The surface covered by this nanobody lay on Arabidopsis thaliana PSB27-H1, a photosystem II repair protein. It was mostly helical and included a proline-containing loop followed by a positively charged patch.

Target sequence: AEDEEYIKDTSAVISKVRSTLSMQKTDPNVADAVAELREASNSWVAKYRKEKALLGKASFRDIYSALNAVSGHYVSFGPTAPIPAKRKARILEEMETAEKALTRGR

Starting nanobody, numbered sequentially rather than by an antibody scheme: EVKLVESGGGLVQPGGSLRLSCAASGRTLSTAPMGWYRQTPGKQRDLVAGIYDDGDALYGDSVKGRFTISRDNTKNTVYLQMNSLKPEDTAVYYCAAFEPTPIWGKAISYWGQGTQVTVSS

Backbone model:
Amino acid sequence: AEDEEYIKDTSAVISKVRSTLSMQKTDPNVADAVAELREASNSWVAKYRKEKALLGKASFRDIYSALNAVSGHYVSFGPTAPIPAKRKARILEEMETAEKALTRGR
Amino acid sequence: EVKLVESGGGLVQPGGSLRLSCAASGRTLSTAPMGWYRQTPGKQRDLVAGIYDDGDALYGDSVKGRFTISRDNTKNTVYLQMNSLKPEDTAVYYCAAFEPTPIWGKAISYWGQGTQVTVSS
């Protein structure tokens, strides 16, 4: 069903954010991981932004907010600039909150 | 319109200190991520330090532990305290502010004119 597809796709985006932000800053693949996250983020937004029923969901709102925080960092400071620890923790906390809402159908 | 003006550059001996200031005017400093970059002739600008509106900061590897970025939102000013200066810190230092757009949109960037820092005996 469409709800299952939303849960699957959103869980994949959450996983990609977590894996990208967990990389050591010296990892030579950081820029490629950021580019993959950009593509995944853009695909997710293009697919789900038009779904009016999702705009009210906590999971959608929290993921969209977290994706903006991640993308804003990288478009401002560059794909190899480390996200500061406090900001990274807030993004990951938002992702955890979004994941909980997502599994509850929210 | 955002306008950025750097000050505080100059000539200093190795081991010395300088404090750079970047005064901002215009419509949006208090929420904008801001930073200091430096450039030597023939090279690209390198990130020195960045700071968010809540004070959360990031540093380039070569300056971490020696430089401190801070901001005073009531004065619309960002500072770079540079301690333990080395000859390799010699560069033109630029202040920057960014307006990112939602979800990987192009960020609008604003840049000052730069201030020269020279570390030499």
């Amino acid at each position: 069903a469409e709800d299952e597809e939303y849960i699957k796709d959103t869980s994949a985006v959450i996983s990609k954010v977590r894996s990208t932000l967990s990389m050591q800053k010296t990892d030579p693949n950081v820029a490629d991981a950021v580019a993959e996250l950009r593509e995944a983020s853009n695909s997710w937004v293009a697919k789900y932004r038009k779904e009016k029923a999702l705009l009210g969901k906590a999971s959608f709102r929290d993921i969209y907010s977290a994706l903006n925080a991640v993308s804003g960092h990288y478009v401002s400071f560059g794909p190899t600039a480390p996200i500061p620890a406090k900001r990274k923790a807030r993004i990951l906390e938002e992702m955890e909150t979004a994941e909980k809402a997502l599994t509850r159908g929210r | 319109e955002v306008k950025l003006v750097e000050s505080g550059g100059g000539l200093v001996q190795p081991g010395g200190s300088l404090r750079l200031s970047c005064a901002a005017s215009g419509r949006t400093l208090s929420t904008a991520p801001m930073g200091w970059y430096r450039q030597t002739p023939g090279k690209q600008r390198d990130l020195v330090a960045g700071i968010y509106d809540d004070g959360d900061a990031l540093y380039g590897d070569s300056v971490k532990g020696r430089f401190t970025i801070s901001r005073d939102n009531t004065k619309n000013t960002v500072y770079l305290q540079m301690n333990s200066l080395k000859p390799e810190d010699t560069a033109v230092y630029y202040c920057a502010a960014f307006e990112p757009t939602p979800i990987w949109g192009k960020a609008i960037s604003y840049w000052g004119q730069g201030t020269q820092v020279t570390v030499s005996s």

All structures and effects described here are computed predictions, plausible but unverified by experiment.

At the start, the binder's CDR3 loop set I103 and W104 against the helices and F98 against target S76 and F77. CDR1 reached target F77 through P33, while CDR2 brought Y52, D54 and D56 to the region around target P84 and R87.

## Round 1: Smaller side chains

Y52->N + F98->Q + I103->V was modeled first and appeared to impair binding severely. The binder could not be placed reliably, leaving no new contacts to examine. Removing the rings that had met target F77 may have contributed.

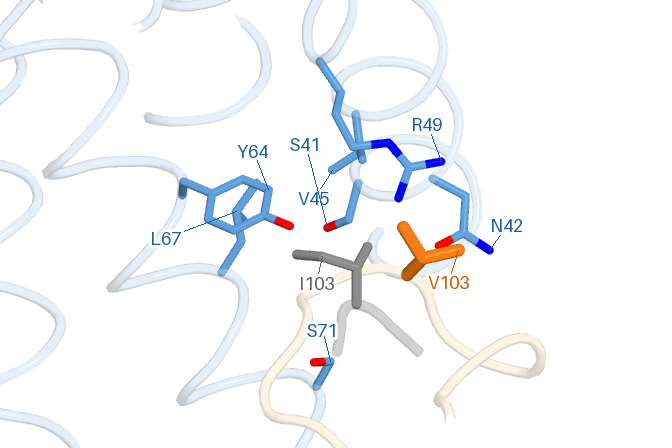
Binder I103->V near target V45, Y64 and L67, with the old side chain gray, the new orange and target residues blue. The close-ups each come from a single predicted structure, whose polar contacts are dashed; some don't hold up in repeat predictions, and the text doesn't count them.

## Round 2: Histidine and arginine

Per the model, binding moved downward after Y52->H + F98->R + P100->V + A107->L. Binder H52 preserved tyrosine's contacts, whereas R98 hydrogen-bonded to the backbone of target S76 but left F77. Arginine may have suited that uncharged spot poorly.

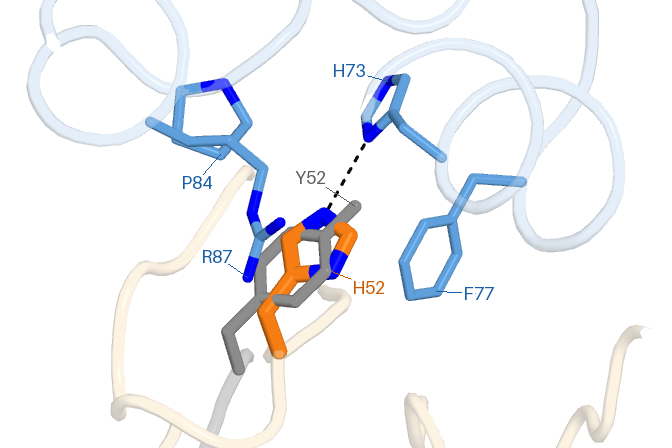
Binder Y52->H among target H73, F77, P84 and R87.

## Round 3: Across the loops

P33->W + D54->E + I103->V + G105->L was likely detrimental to binding relative to the start. Binder W33 spread further across the target, but V103 gave up isoleucine's packing around target V45 and L67, and E54 lacked the salt bridge to target R90.

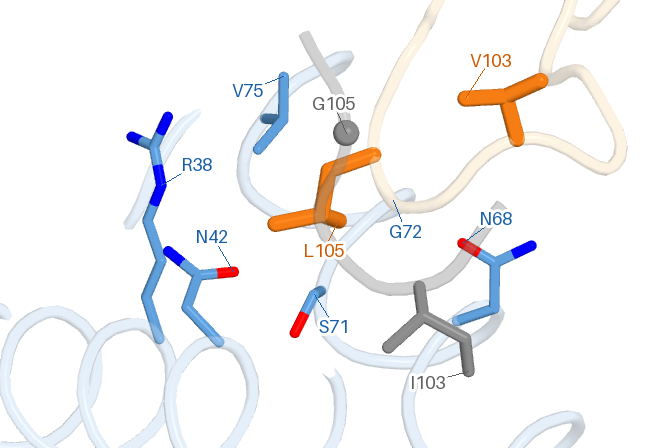
Binder I103->V + G105->L near target N68, S71 and V75, with the old binder overlaid on the new pose.

## Round 4: A pair of histidines

Modeling Y52->H + F98->H + A107->L suggested enhanced binding, and this became the best design so far. Binder H52 hydrogen-bonded to target R87 as well as H73. Binder H98 bonded to the backbone of target S76 while staying against F77. Round 2 differed only at positions 98 and 100, so a compact polar ring at 98 plausibly helped.

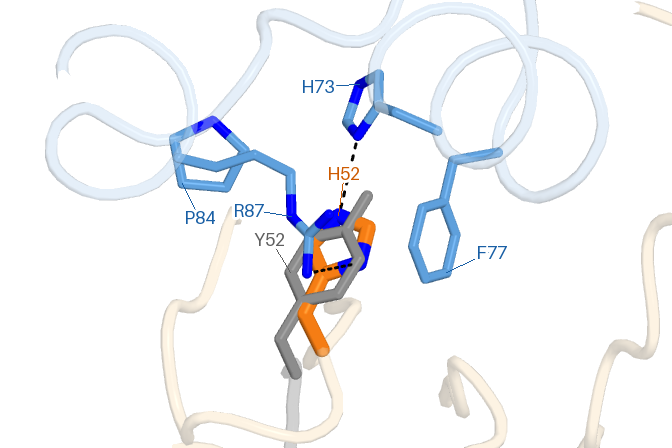
Binder Y52->H beside target H73, F77, P84 and R87.

## Round 5: Along CDR3

Predicted binding moved neither up nor down after P102->G + L107->A + I108->T, so the round 4 design stayed. Shortening binder L107 loosened its contact with target V75, while positions 102 and 108 had little contact to lose.

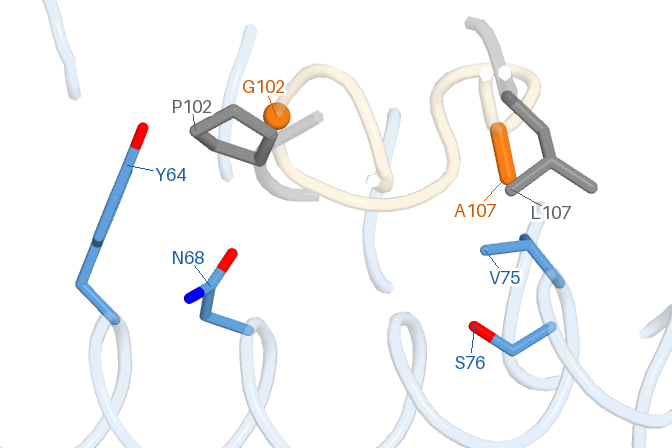
Binder L107->A + P102->G near target Y64, N68 and V75.

## Round 6: Tryptophan in and out

A57->W + L58->M + W104->T was predicted to be highly detrimental to binding. Binder W104 had nestled among target V34, R38, S71, Y74 and V75, whereas threonine made no lasting contact. The new W57 only grazed the target. Vacating the large ring's site was the likeliest cause.

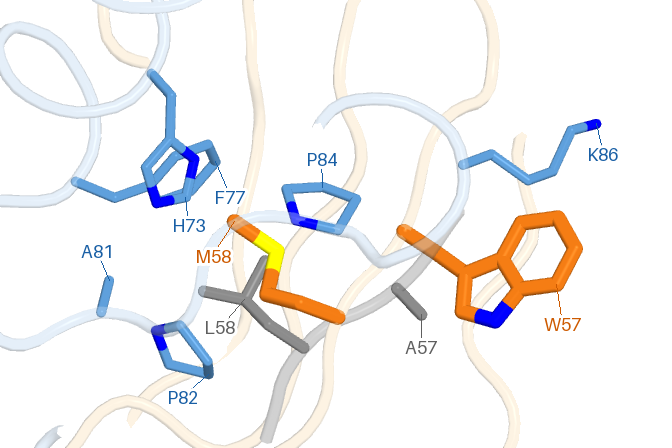
Binder L58->M + A57->W near target F77, P82, P84 and K86.

## Round 7: CDR3 prolines

When modeled, P100->V + P102->G + L107->A + I108->T appeared to leave binding unaffected, and it was not kept. Binder V100, the only addition to round 5, retained proline's contact with target V75 and gave up G72 at no evident cost.

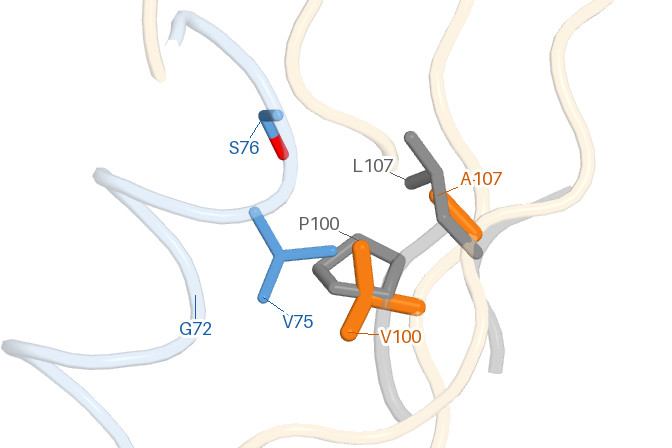
Binder P100->V + L107->A beside target G72, V75 and S76.

## Round 8: CDR1 and position 102

Per the model, P33->R + M34->L + P102->G moved binding slightly upward, giving a new best design so far. The longer binder R33 reached target G72 as well as S76 and F77, though it neared the like charge of target R87. Binder D56 gained a salt bridge to that arginine. Either gain may have helped, as L34 and G102 stayed peripheral.

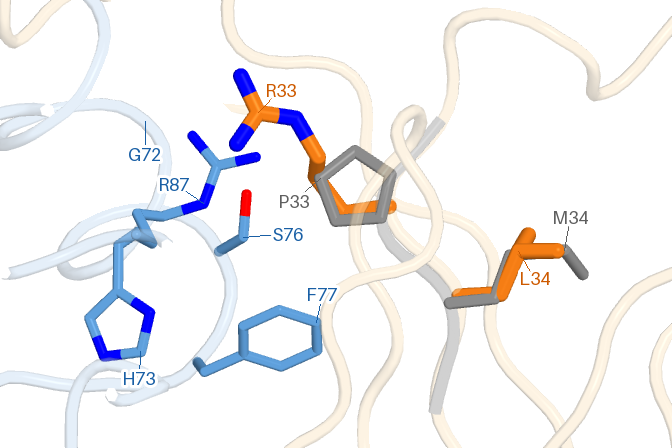
Binder P33->R + M34->L near target G72, S76, F77 and R87.

## Round 9: Around target F77 and R87

R33->N + H52->V + D56->Y + H98->L was expected to be slightly detrimental to binding relative to round 8. Binder V52 lost the hydrogen bond to target H73, and Y56 lost the salt bridge to target R87. A new hydrogen bond from binder N33 to target S76 may have partly compensated.

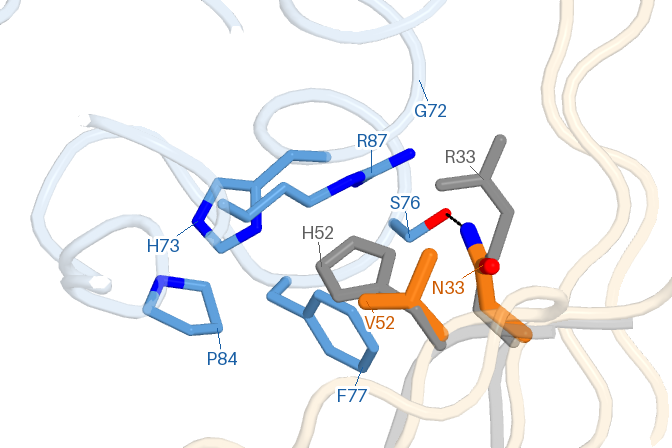
Binder R33->N + H52->V near target H73, S76, F77 and R87.

## Round 10: The CDR3 tip

The modeled combination R33->H + I103->A + W104->E + G105->F appeared to impair binding. Binder F105 took over much of the tryptophan's site, while E104 formed a salt bridge with target R49. This rearrangement apparently could not match the original isoleucine and tryptophan.

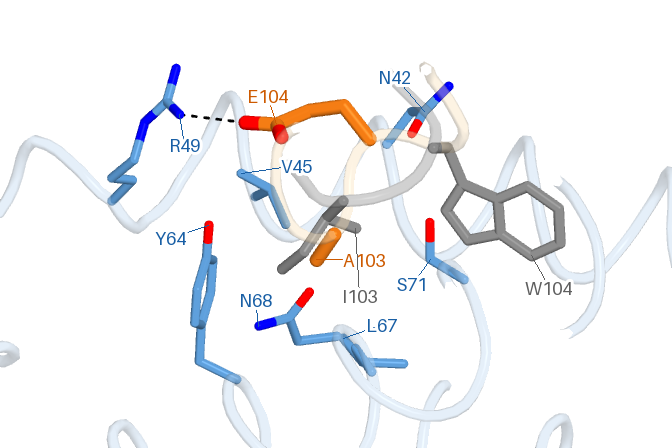
Binder I103->A + W104->E near target V45, R49, Y64 and L67.

## Round 11: CDR2 and position 103

After I51->A + D54->Y + A57->V + I103->L, computed binding moved downward. Uncharged Y54 could not sustain the binder's salt bridge from that position to target R87, and L103, branched differently from isoleucine, lost target Y64. Positions 51 and 57 stayed marginal.

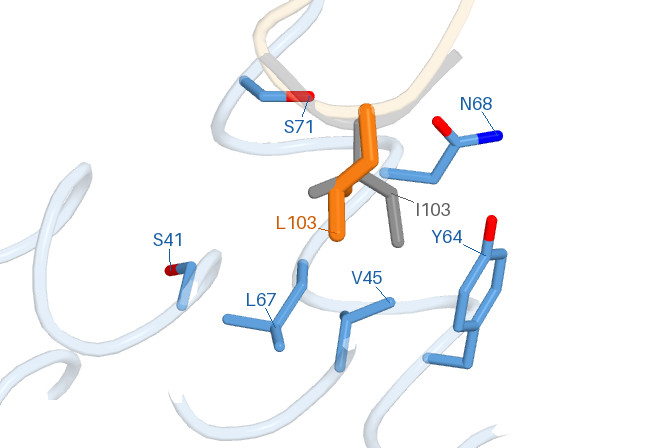
Binder I103->L among target V45, Y64, L67 and N68.

## Round 12: Revisiting 33 and 107

R33->P + D53->S + P100->V + L107->A was likely neutral for binding, and the round 8 design stayed. Binder P33 and V100 lacked their predecessors' contacts with target G72, but V100 met target V75 and binder W104 packed more widely, perhaps balancing the losses.

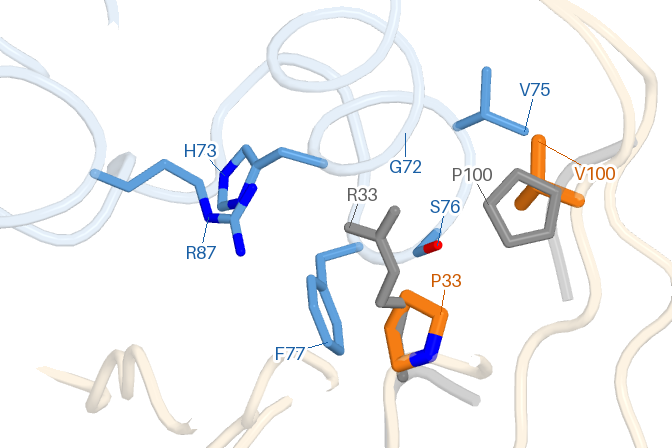
Binder R33->P + P100->V near target G72, V75, S76 and F77.

## Round 13: Hydroxyls and a valine

D53->S + P100->V + T101->S + I108->T appeared in the model to enhance binding, and became the best design so far. Position 100 shifted from target G72 to V75, a reasonable hydrophobic partner for valine, and the other new residues made no persistent contact. That shift also occurred in round 12, so the contacts did not explain the gain.

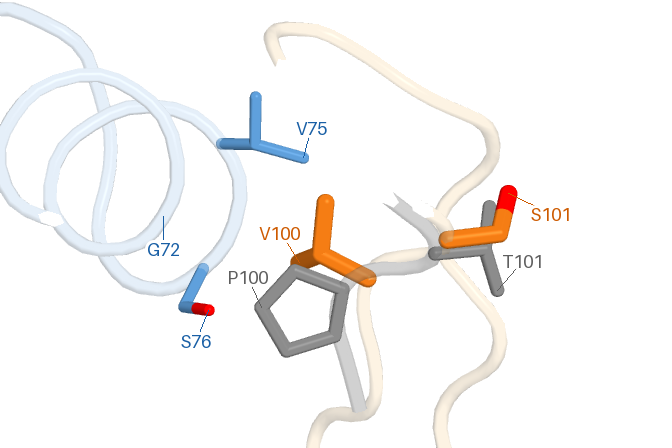
Binder P100->V + T101->S near target G72, V75 and S76.

## Round 14: The CDR2 aspartates

Per the model, L34->S + D54->W + D56->E + L107->I sent binding sharply downward from round 13. Binder D54 and D56 had each paired with target R87 and R90, but only the bridge from E56 to R87 remained. Lost charge pairing probably mattered, though polar S34 might also have disturbed the binder's own packing.

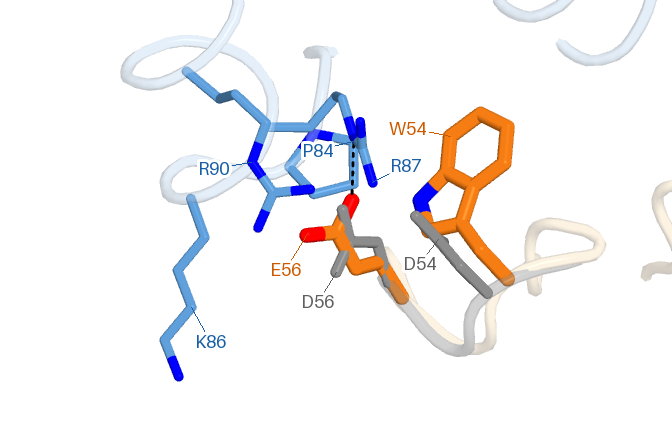
Binder D56->E + D54->W near target P84, K86, R87 and R90.

## Round 15: Rings and an amide

L34->Y + D56->Q + G102->Y + I103->H was predicted to be detrimental to binding. Neutral Q56 gave up the salt bridges to target R87 and R90. Binder H103 hydrogen-bonded to the backbone of target Y64 but left V45, possibly a poor trade in a largely hydrophobic site.

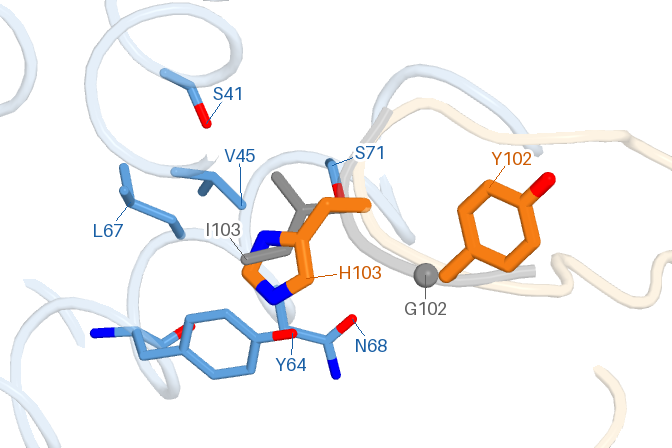
Binder I103->H + G102->Y near target V45, Y64, L67 and N68.

## Round 16: Three reversions and a leucine

Modeling R33->P + H52->Y + G102->P + I103->L indicated impaired binding. Binder Y52 and L103 kept their predecessors' partners, but P33 retained only target F77, and binder D54 and D56 lost salt bridges. Since proline at 33 was tolerated in round 12, the combination may have been responsible.

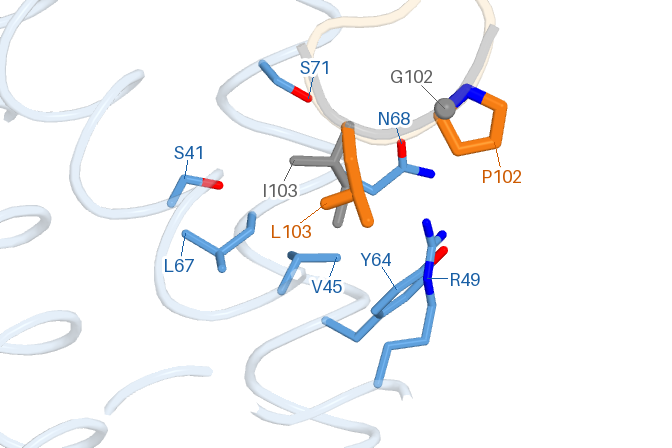
Binder I103->L + G102->P near target V45, Y64, L67 and N68.

## Round 17: Redistributing bulk

With L34->G + G50->W + L107->W, predicted binding fell steeply, and no dependable arrangement of the complex emerged. Binder G50 had lain just beside target F77, so tryptophan may have crowded the interface, though no contacts could confirm this.

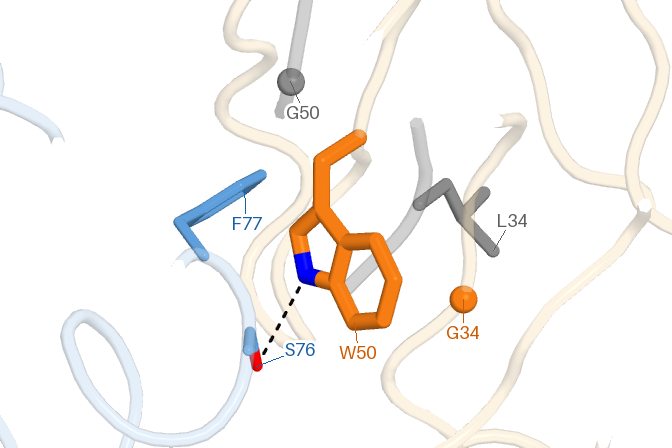
Binder G50->W + L34->G near target S76 and F77.

## Round 18: Tyrosine at 33

T28->S + R33->Y + K106->R was likely neutral for binding and was not kept. Binder Y33 covered the same residues as arginine without placing a positive charge near target R87, but binder D56 lost its salt bridges, perhaps cancelling that relief. Positions 28 and 106 made no lasting contact.

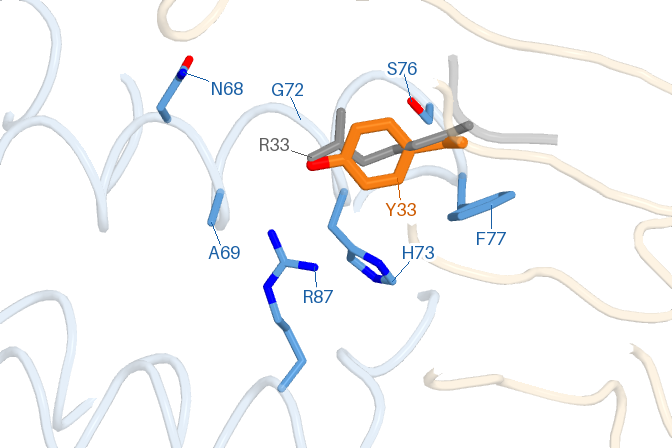
Binder R33->Y near target G72, H73, S76, F77 and R87.

## What the target wants

The best design overall came from round 13 and carried the replacements of rounds 4, 8 and 13. It was predicted to bind far better than the start, with a confidently modeled interface.

Final sequence: EVKLVESGGGLVQPGGSLRLSCAASGRTLSTARLGWYRQTPGKQRDLVAGIHSDGDALYGDSVKGRFTISRDNTKNTVYLQMNSLKPEDTAVYYCAAHEVSGIWGKLTSYWGQGTQVTVSS

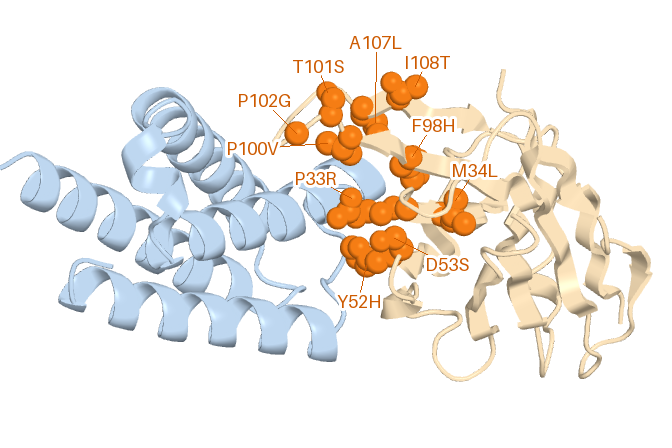
The final complex, with the target pale blue, the binder pale orange and side chains that differ from the start as orange spheres.

The predictions favored hydrophobic anchors in CDR3: I103 against target V45, Y64, L67 and N68, and W104 among target V34, R38, S71, Y74 and V75. In CDR2 they favored short acidic side chains, D54 and D56, facing target R87 and R90. Between these sites, binder H52 and H98 supplied compact polar rings around target F77, supported by L47 and L58. Binder V100 and L107 covered target V75, and D61 paired with target K25. Binder positions 33, 100 and 107 tolerated some variety.

The predictions argued against replacing I103 or W104, altering D54 or D56, and combining added bulk at 50 and 107 with glycine at 34. Because replacements always came in groups, these preferences remain inferences rather than effects of single residues.